# A nanobody against a DUF3658 domain-containing protein

An arginine projected from a loop of the target, a DUF3658 domain-containing protein, and met aromatic rings and an aspartate on the starting nanobody. Every structure and binding outcome here was predicted by computation rather than measured.

Target: MDPADSQDDPPLDAEDLEAVAALTPDDFNAIDRALLTTSSTSWRKVASVVGTAVDAYPDFYKVPDVFYAQRVRALVADGKLEARGNLHRMRFSEVRLPQAR

Starting nanobody: DVQLVESGGGLVQPGGSLRLSCVASGFTFSKPDLGWVRQAPGKGLEWVSDIFVGGFTFYADSVKGRFAISRDNAKNTLYLQMNRLKPEDTAVYYCARHSQGSTKDGIEAYDIAGQGTQVTVSS

Computed backbone of the complex, before any changes:
């Protein structure tokens, strides 16, 4: 078994933290909106949602994918997304928009 | 029937390059996430690379910077460009589809793979 295949997503490094520290509350909201816009009521891998959001909104090109994954976890905690699997492994966990009644 | 058919393997000298192809049929190629795994002689399966819907790519540390995964949805084809090949890259390479609706980790995350293409890196 490849050890890298068994590990959680990497933490933010020093350069990543600098990029994140430069974000405003409006930037956080824009990133969250991108993640919600790219989500659907069908289950999708978090890595796919993150990748689509990053590609669609390139103004945040220095912001790392693992930060987008942190925002996914925040959106799940806020009830804006439903989740399954280990959200610290974006290649294997999934999210969707809450189902309408 | 769902099929994945790999090609492009062969014998290459250390430092050489190969481009693997994987032609898919029997499913909507653009919907699933896809990847490459490999099996060296006498070893278990080792993850190599993934490409996710939306274009995001991931690589095992052992191949990062040398290999590039890509997909061409118009041709139903997944590619793996392999550069600066080393003897330790010798393996059968399989393209594989991530399971939809499963959250299994690692190699178990793939629900189907092709028959494989042999890559041999030797002097």
């Amino acid at each position: 078994m490849d050890p890298a295949d068994s590990q959680d997503d990497p933490p933010l490094d020093a350069e990543d933290l600098e990029a994140v520290a430069a974000l405003t509350p409006d930037d956080f909201n824009a990133i969250d909106r991108a993640l919600l816009t790219t989500s659907s009521t069908s289950w999708r891998k978090v890595a796919s949602v993150v990748g689509t959001a990053v590609d669609a909104y390139p103004d945040f090109y220095k912001v790392p994918d693992v930060f987008y994954a942190q925002r996914v976890r925040a959106l799940v905690a806020d009830g804006k997304l439903e989740a399954r699997g280990n959200l610290h492994r974006m290649r294997f966990s999934e999210v969707r928009l809450p189902q309408a009644r | 029937d769902v099929q994945l058919v790999e090609s492009g393997g062969g014998l290459v000298q250390p430092g050489g390059s190969l481009r693997l192809s994987c032609v898919a049929s029997g499913f909507t190629f653009s919907k699933p996430d896809l990847g490459w795994v490999r099996q060296a002689p006498g070893k278990g399966l080792e993850w190599v690379s993934d490409i996710f819907v939306g274009g995001f790519t991931f690589y095992a540390d052992s191949v990062k910077g040398r290999f590039a995964i890509s997909r061409d949805n118009a041709k139903n084809t997944l590619y793996l460009q392999m550069n600066r090949l080393k003897p330790e890259d010798t393996a059968v390479y399989y393209c594989a589809r991530h399971s939809q609706g499963s959250t299994k980790d690692g190699i178990e995350a793939y629900d189907i793979a092709g028959q494989g293409t042999q890559v041999t890196v030797s002097s």

Numbering runs sequentially along each chain, without an antibody scheme. The arginine, target R91, lay against binder W47, F52 and F58 and formed a salt bridge with binder D50. All edits were to the binder, and each design was compared with the parent sequence, the best up to that point.

## The helix face and neighbouring loops

V53N replaced a valine whose backbone hydrogen-bonded to target S48. The edit left the predicted stability of the complex essentially unchanged. Asparagine kept the bond, which presumably needed no particular side chain.

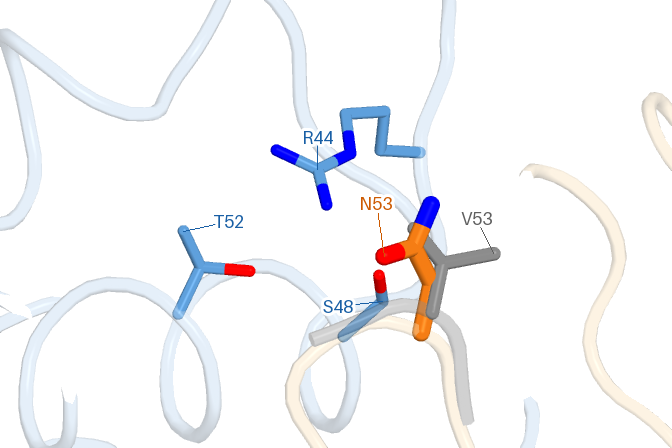
V53N near target R44, S48 and T52, with the old side chain gray, the new one orange and target residues blue. Here and below, any dashes link polar atoms that lie close in one sampled model; some don't hold up in repeat predictions, and the text doesn't count them.

F52S/H98W changed a phenylalanine lying against target K45, A47, S48 and R91, and a histidine against target F92. Carrying both, the binder was greatly impaired in predicted binding. No reliable pose emerged; the lost phenyl ring, the bulky tryptophan or both may have been responsible.

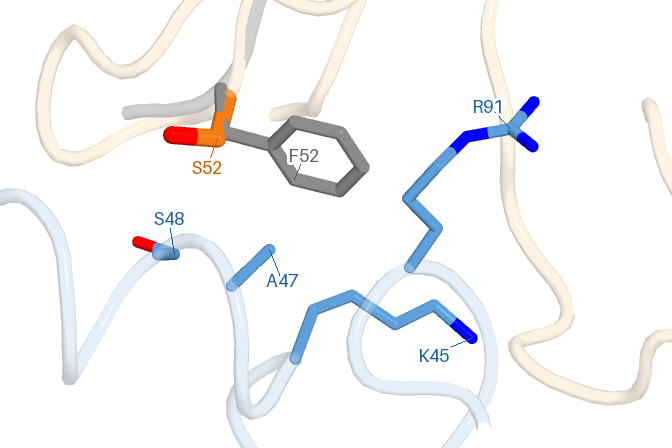
F52S on the parent's pose, among target K45, A47, S48 and R91.

S102N altered a serine whose backbone bonded to target K45. With this edit, the complex was expected to be about as stable as before. The bond survived, probably because it used the main chain, and binder Q100 gained a hydrogen bond to the backbone of target W43.

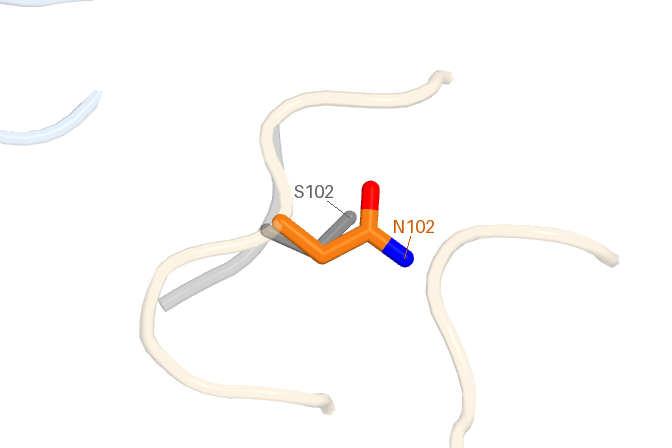
S102N, with no target residue near enough to draw.

G54T/F56T/G101E changed a glycine grazing target G51, T52 and D55, a ring against target G51 and D65, and a glycine backbone-bonded to target R84. When these entered the parent sequence, computed binding was essentially unchanged. Binder T54 hydrogen-bonded to target S48, T56 still met target G51, and E101 only brushed target R84. The pose shifted: target K45 exchanged binder S102 for D33 and H98, binder Y110 reached target F92, and binder T103 lost its packing. Gains and losses may have cancelled.

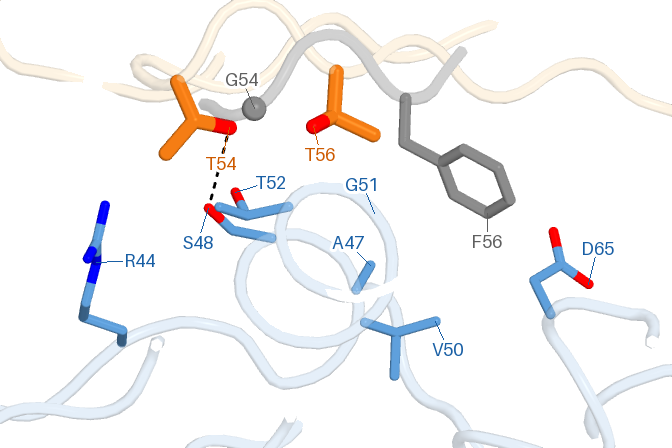
F56T/G54T near target S48, G51, T52 and D65.

D105P removed an aspartate that lay against target R89 and F92 and formed a salt bridge with the former. The variant was predicted to bind about equally well. Proline retained only target F92, but new hydrogen bonds from binder S99 and Q100 to target K45 and W43 may have compensated.

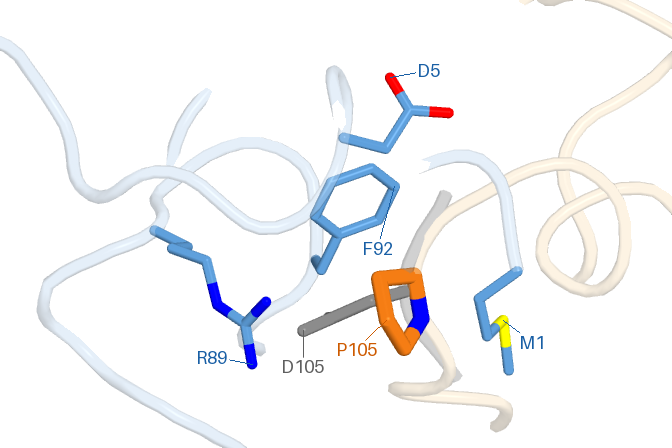
D105P beside target R89 and F92.

D50S/D105E changed the aspartates paired with target R91 and R89, respectively. Once both edits were introduced, the nanobody became a tighter predicted binder, and this design became the parent sequence. Binder S50 had no lasting contact, while E105 kept the aspartate's partners. Binder D33 gained a hydrogen bond to target S48, and binder H98 engaged target K45 and the R91 backbone. These adjustments may explain the gain, but neither edit was isolated.

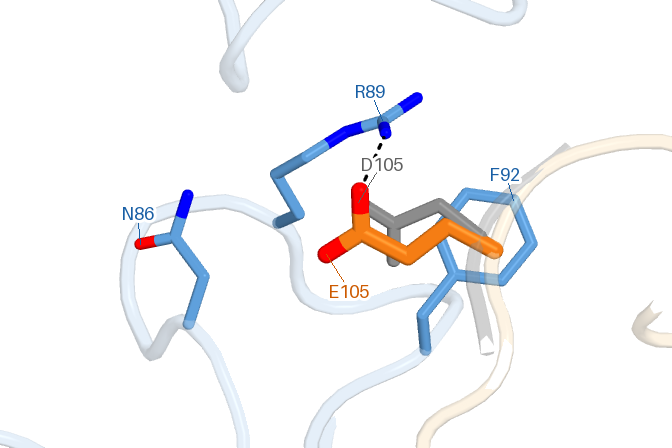
D105E beside target N86, R89 and F92.

## The strands and the helix edge

G101K/Y110L replaced a glycine backbone-bonded to target R84 and E94, and a tyrosine skimming target R91. The pair strongly destabilized the modelled complex, leaving no dependable pose. Since glutamate had been tolerated at 101 alongside other edits, repulsion between lysine and target R84 was plausible, as was a cost from losing the tyrosine.

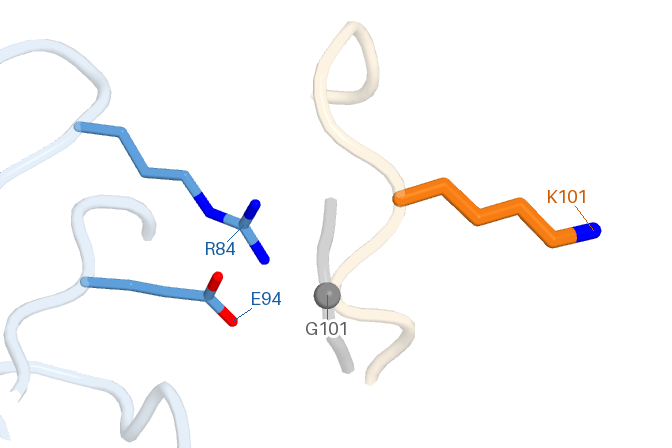
G101K on the parent's pose, near target R84 and E94.

V53H/S102R changed a valine lightly touching target R44, A47, S48 and T52, and the serine bonded to target K45. With these edits, the binder was severely impaired in computed binding, and its placement was uncertain. Arginine may have suited this already basic surface poorly, though histidine could have contributed.

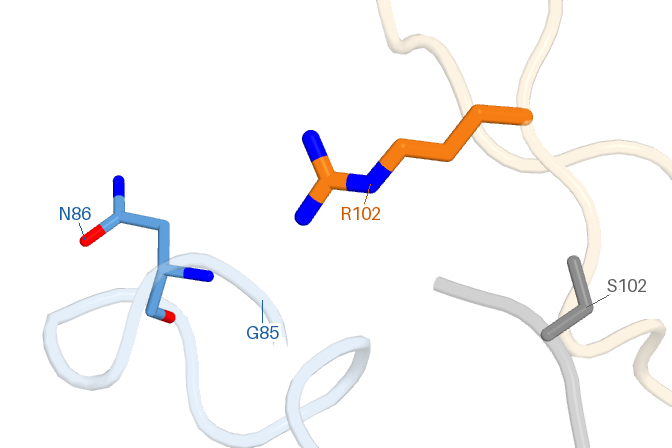
S102R on the parent's pose, near target G85 and N86.

F52L/F56G/F58Y altered three rings: F52 against target K45, A47 and R91; F56 against target V50, G51, V54 and D65; and F58 against target A47, M90 and R91. The resulting complex was expected to be far less stable. It had no trustworthy pose, probably because too much nonpolar packing was disturbed at once.

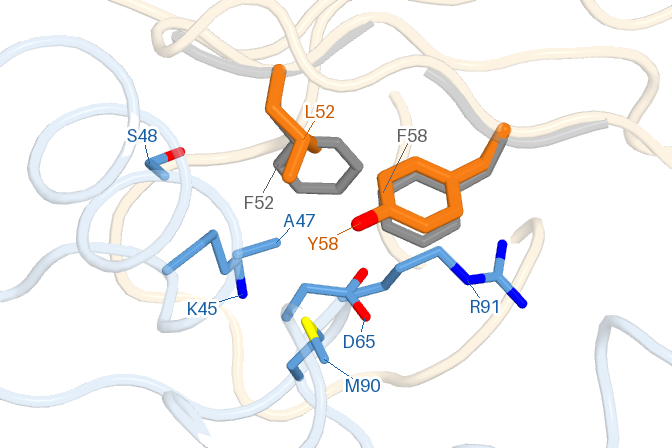
F58Y/F52L on the parent's pose, around target A47, M90 and R91.

V53W/S99G/Y110V changed residues with only glancing contacts, respectively around target S48, K45 and R91. Introducing them greatly weakened predicted binding and left the pose unresolved. The old contacts did not explain this; crowding or altered loop shape were possibilities.

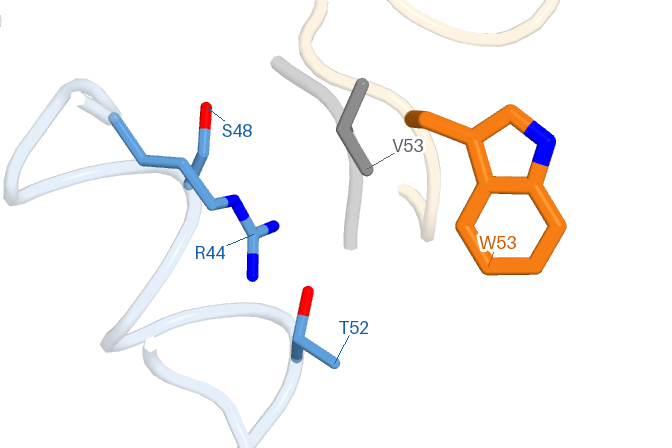
V53W on the parent's pose, near target R44, S48 and T52.

V53L lengthened the valine that brushed target R44, A47, S48 and T52. This variant was predicted to be about as able to bind as the parent sequence. Leucine also touched only lightly, suggesting little reward for hydrophobic bulk here. Binder F56 traded target V54 for A47 and M90.

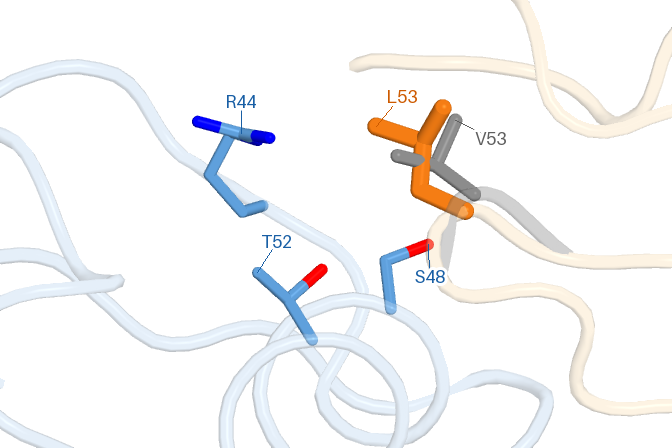
V53L beside target R44, S48 and T52.

## Around target F92 and the nonpolar helix patch

S99A/G106F changed a serine grazing target K45 and a glycine grazing target D5 and F92. With both in place, the nanobody became a much weaker predicted binder, without a credible pose. Such faint contacts explained little, but the binder's long loop may have needed glycine's flexibility or serine's hydroxyl.

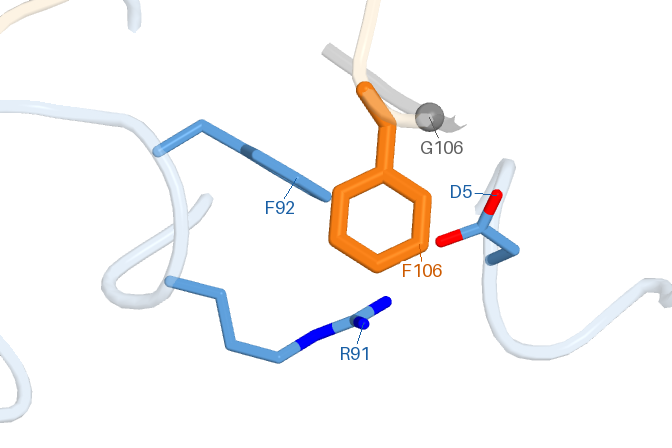
G106F on the parent's pose, near target D5, R91 and F92.

H98D/Q100Y replaced a histidine that lay against target K45 and F92 and bonded to the R91 backbone, and a glutamine just reaching target E94. The edits sharply destabilized the computed complex. New contacts could not be trusted, but aspartate probably could not reproduce the histidine's packing. Tyrosine's share was unknown.

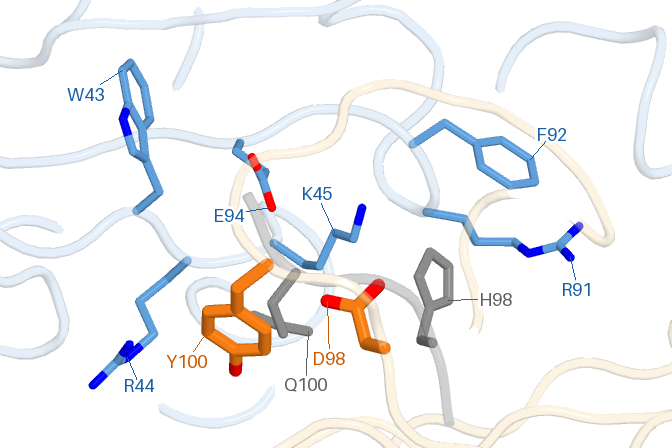
H98D/Q100Y among target K45, R91, F92 and E94.

F56L exchanged the ring resting on target V50, G51, V54 and D65 for a branched side chain. Carrying it, the binder was greatly improved in predicted binding and became the parent sequence. Leucine kept target V50, G51 and D65, releasing V54 and gaining A47. Its shape probably fitted better beside the helix's small alanine and glycine than a flat ring did.

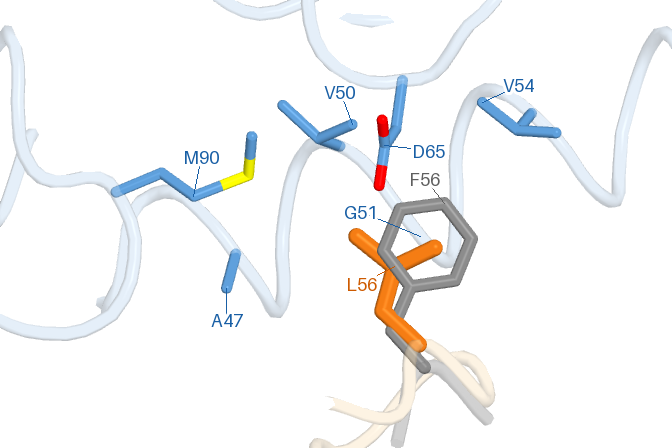
F56L against target A47, V50, G51 and D65.

F52L/E105W/G106Q changed the ring on target K45, A47 and R91, the glutamate on target R89 and F92, and the glycine near target D5 and F92. With these edits, the complex was expected to be far less stable, and no pose was convincing. Proline had shown that position 105 could do without its charge, so tryptophan's bulk or the other edits seemed likelier causes.

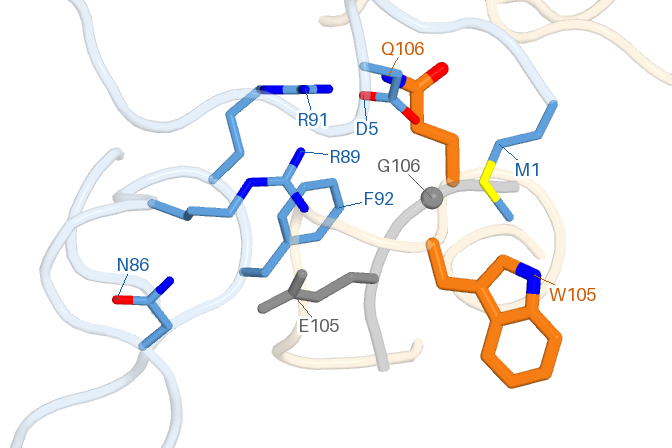
E105W/G106Q on the parent's pose, near target D5, R89 and F92.

## The basic rim and the surroundings of target R91

K31D/S50D/V53D changed two residues without stable target contacts and the valine skimming target A47, S48 and T52. When they were introduced, modelled binding improved, and this design became the parent sequence. Binder D53 formed a salt bridge with target R44, D50 restored the one with target R91, and D31 stayed unengaged. Binder T103 reached target E94, while binder H98 lost its bond to the target R91 backbone. Added negative charge probably suited this basic surface, although no single edit could be credited.

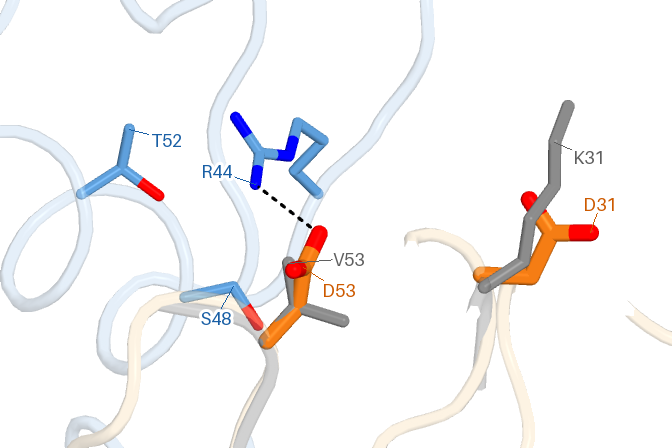
V53D/K31D, with target R44, S48 and T52.

G54D/S99T/A109L altered a glycine brushing target G51 and T52, a serine backbone-bonded to target K45, and an alanine against target F92. The variant was predicted to be far less able to bind and could not be placed reliably. Every edit added bulk, suggesting crowding, although threonine at 54 had earlier been accommodated in a shifted pose.

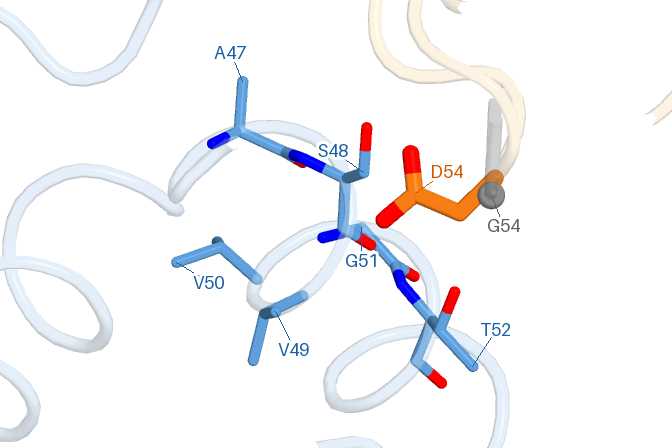
G54D on the parent's pose, beside target S48, G51 and T52.

D33W/Q100F/S102W replaced residues hydrogen-bonded to target S48, grazing target W43 and backbone-bonded to target K45, respectively. Once these were introduced, the design became a far weaker binder in the prediction. Its pose was indeterminate; large rings may have overfilled a polar region.

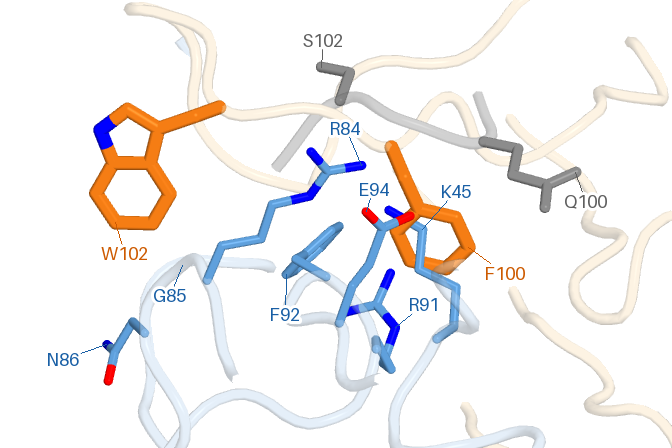
S102W/Q100F on the parent's pose, near target K45, R84 and E94.

F58N removed the ring lying across target A47, M90 and R91. This edit greatly destabilized the predicted complex. Asparagine retained only target R91, and binder W47 and T103 lost contacts with target D2 and E94. New contacts from binder H98 and Y110 did not compensate, suggesting that the ring's nonpolar coverage mattered more.

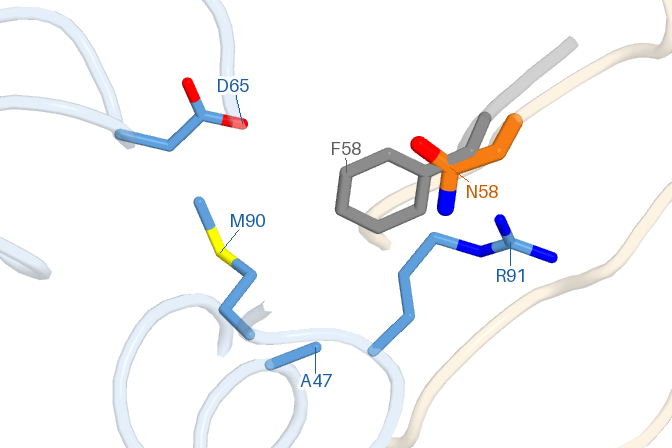
F58N beside target A47, M90 and R91.

## The whole interface

The best design carried K31D/V53D/F56L/D105E relative to the start, with position 50 returned to aspartate, and was predicted to bind far better than the starting nanobody.

Final sequence: DVQLVESGGGLVQPGGSLRLSCVASGFTFSDPDLGWVRQAPGKGLEWVSDIFDGGLTFYADSVKGRFAISRDNAKNTLYLQMNRLKPEDTAVYYCARHSQGSTKEGIEAYDIAGQGTQVTVSS

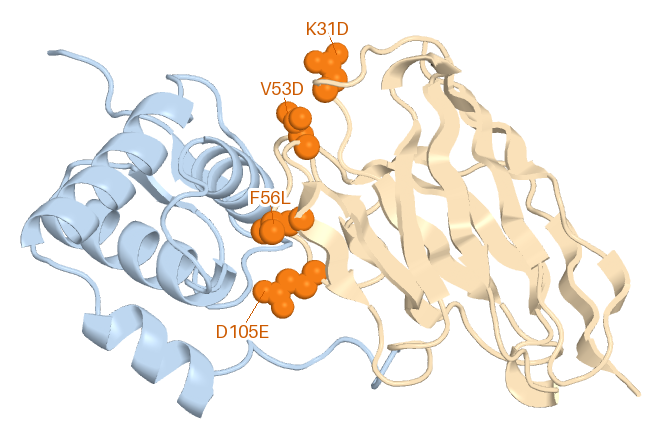
The final complex, with the target pale blue, the binder pale orange and side chains differing from the start as orange spheres.

The predictions favored a nonpolar centre bordered by acids. The clearest evidence supported binder L56 on the helix and F58 across target A47, M90 and R91. Binder W47 and F52 completed the packing around that arginine, while binder H98 and A109 met target F92, though none was edited alone. Binder D50, D53 and E105 paired with target R91, R44 and R89, but no individual salt bridge was shown to be essential.

The predictions also favored keeping small residues at binder 99 and 102, whose backbones held target K45, and disfavored a small polar residue at 58. Less certainly, because the edits came in combinations, they argued against replacing binder F52, H98, G106 or Y110, adding positive charge at 101 or 102, and crowding the rim with large aromatic rings.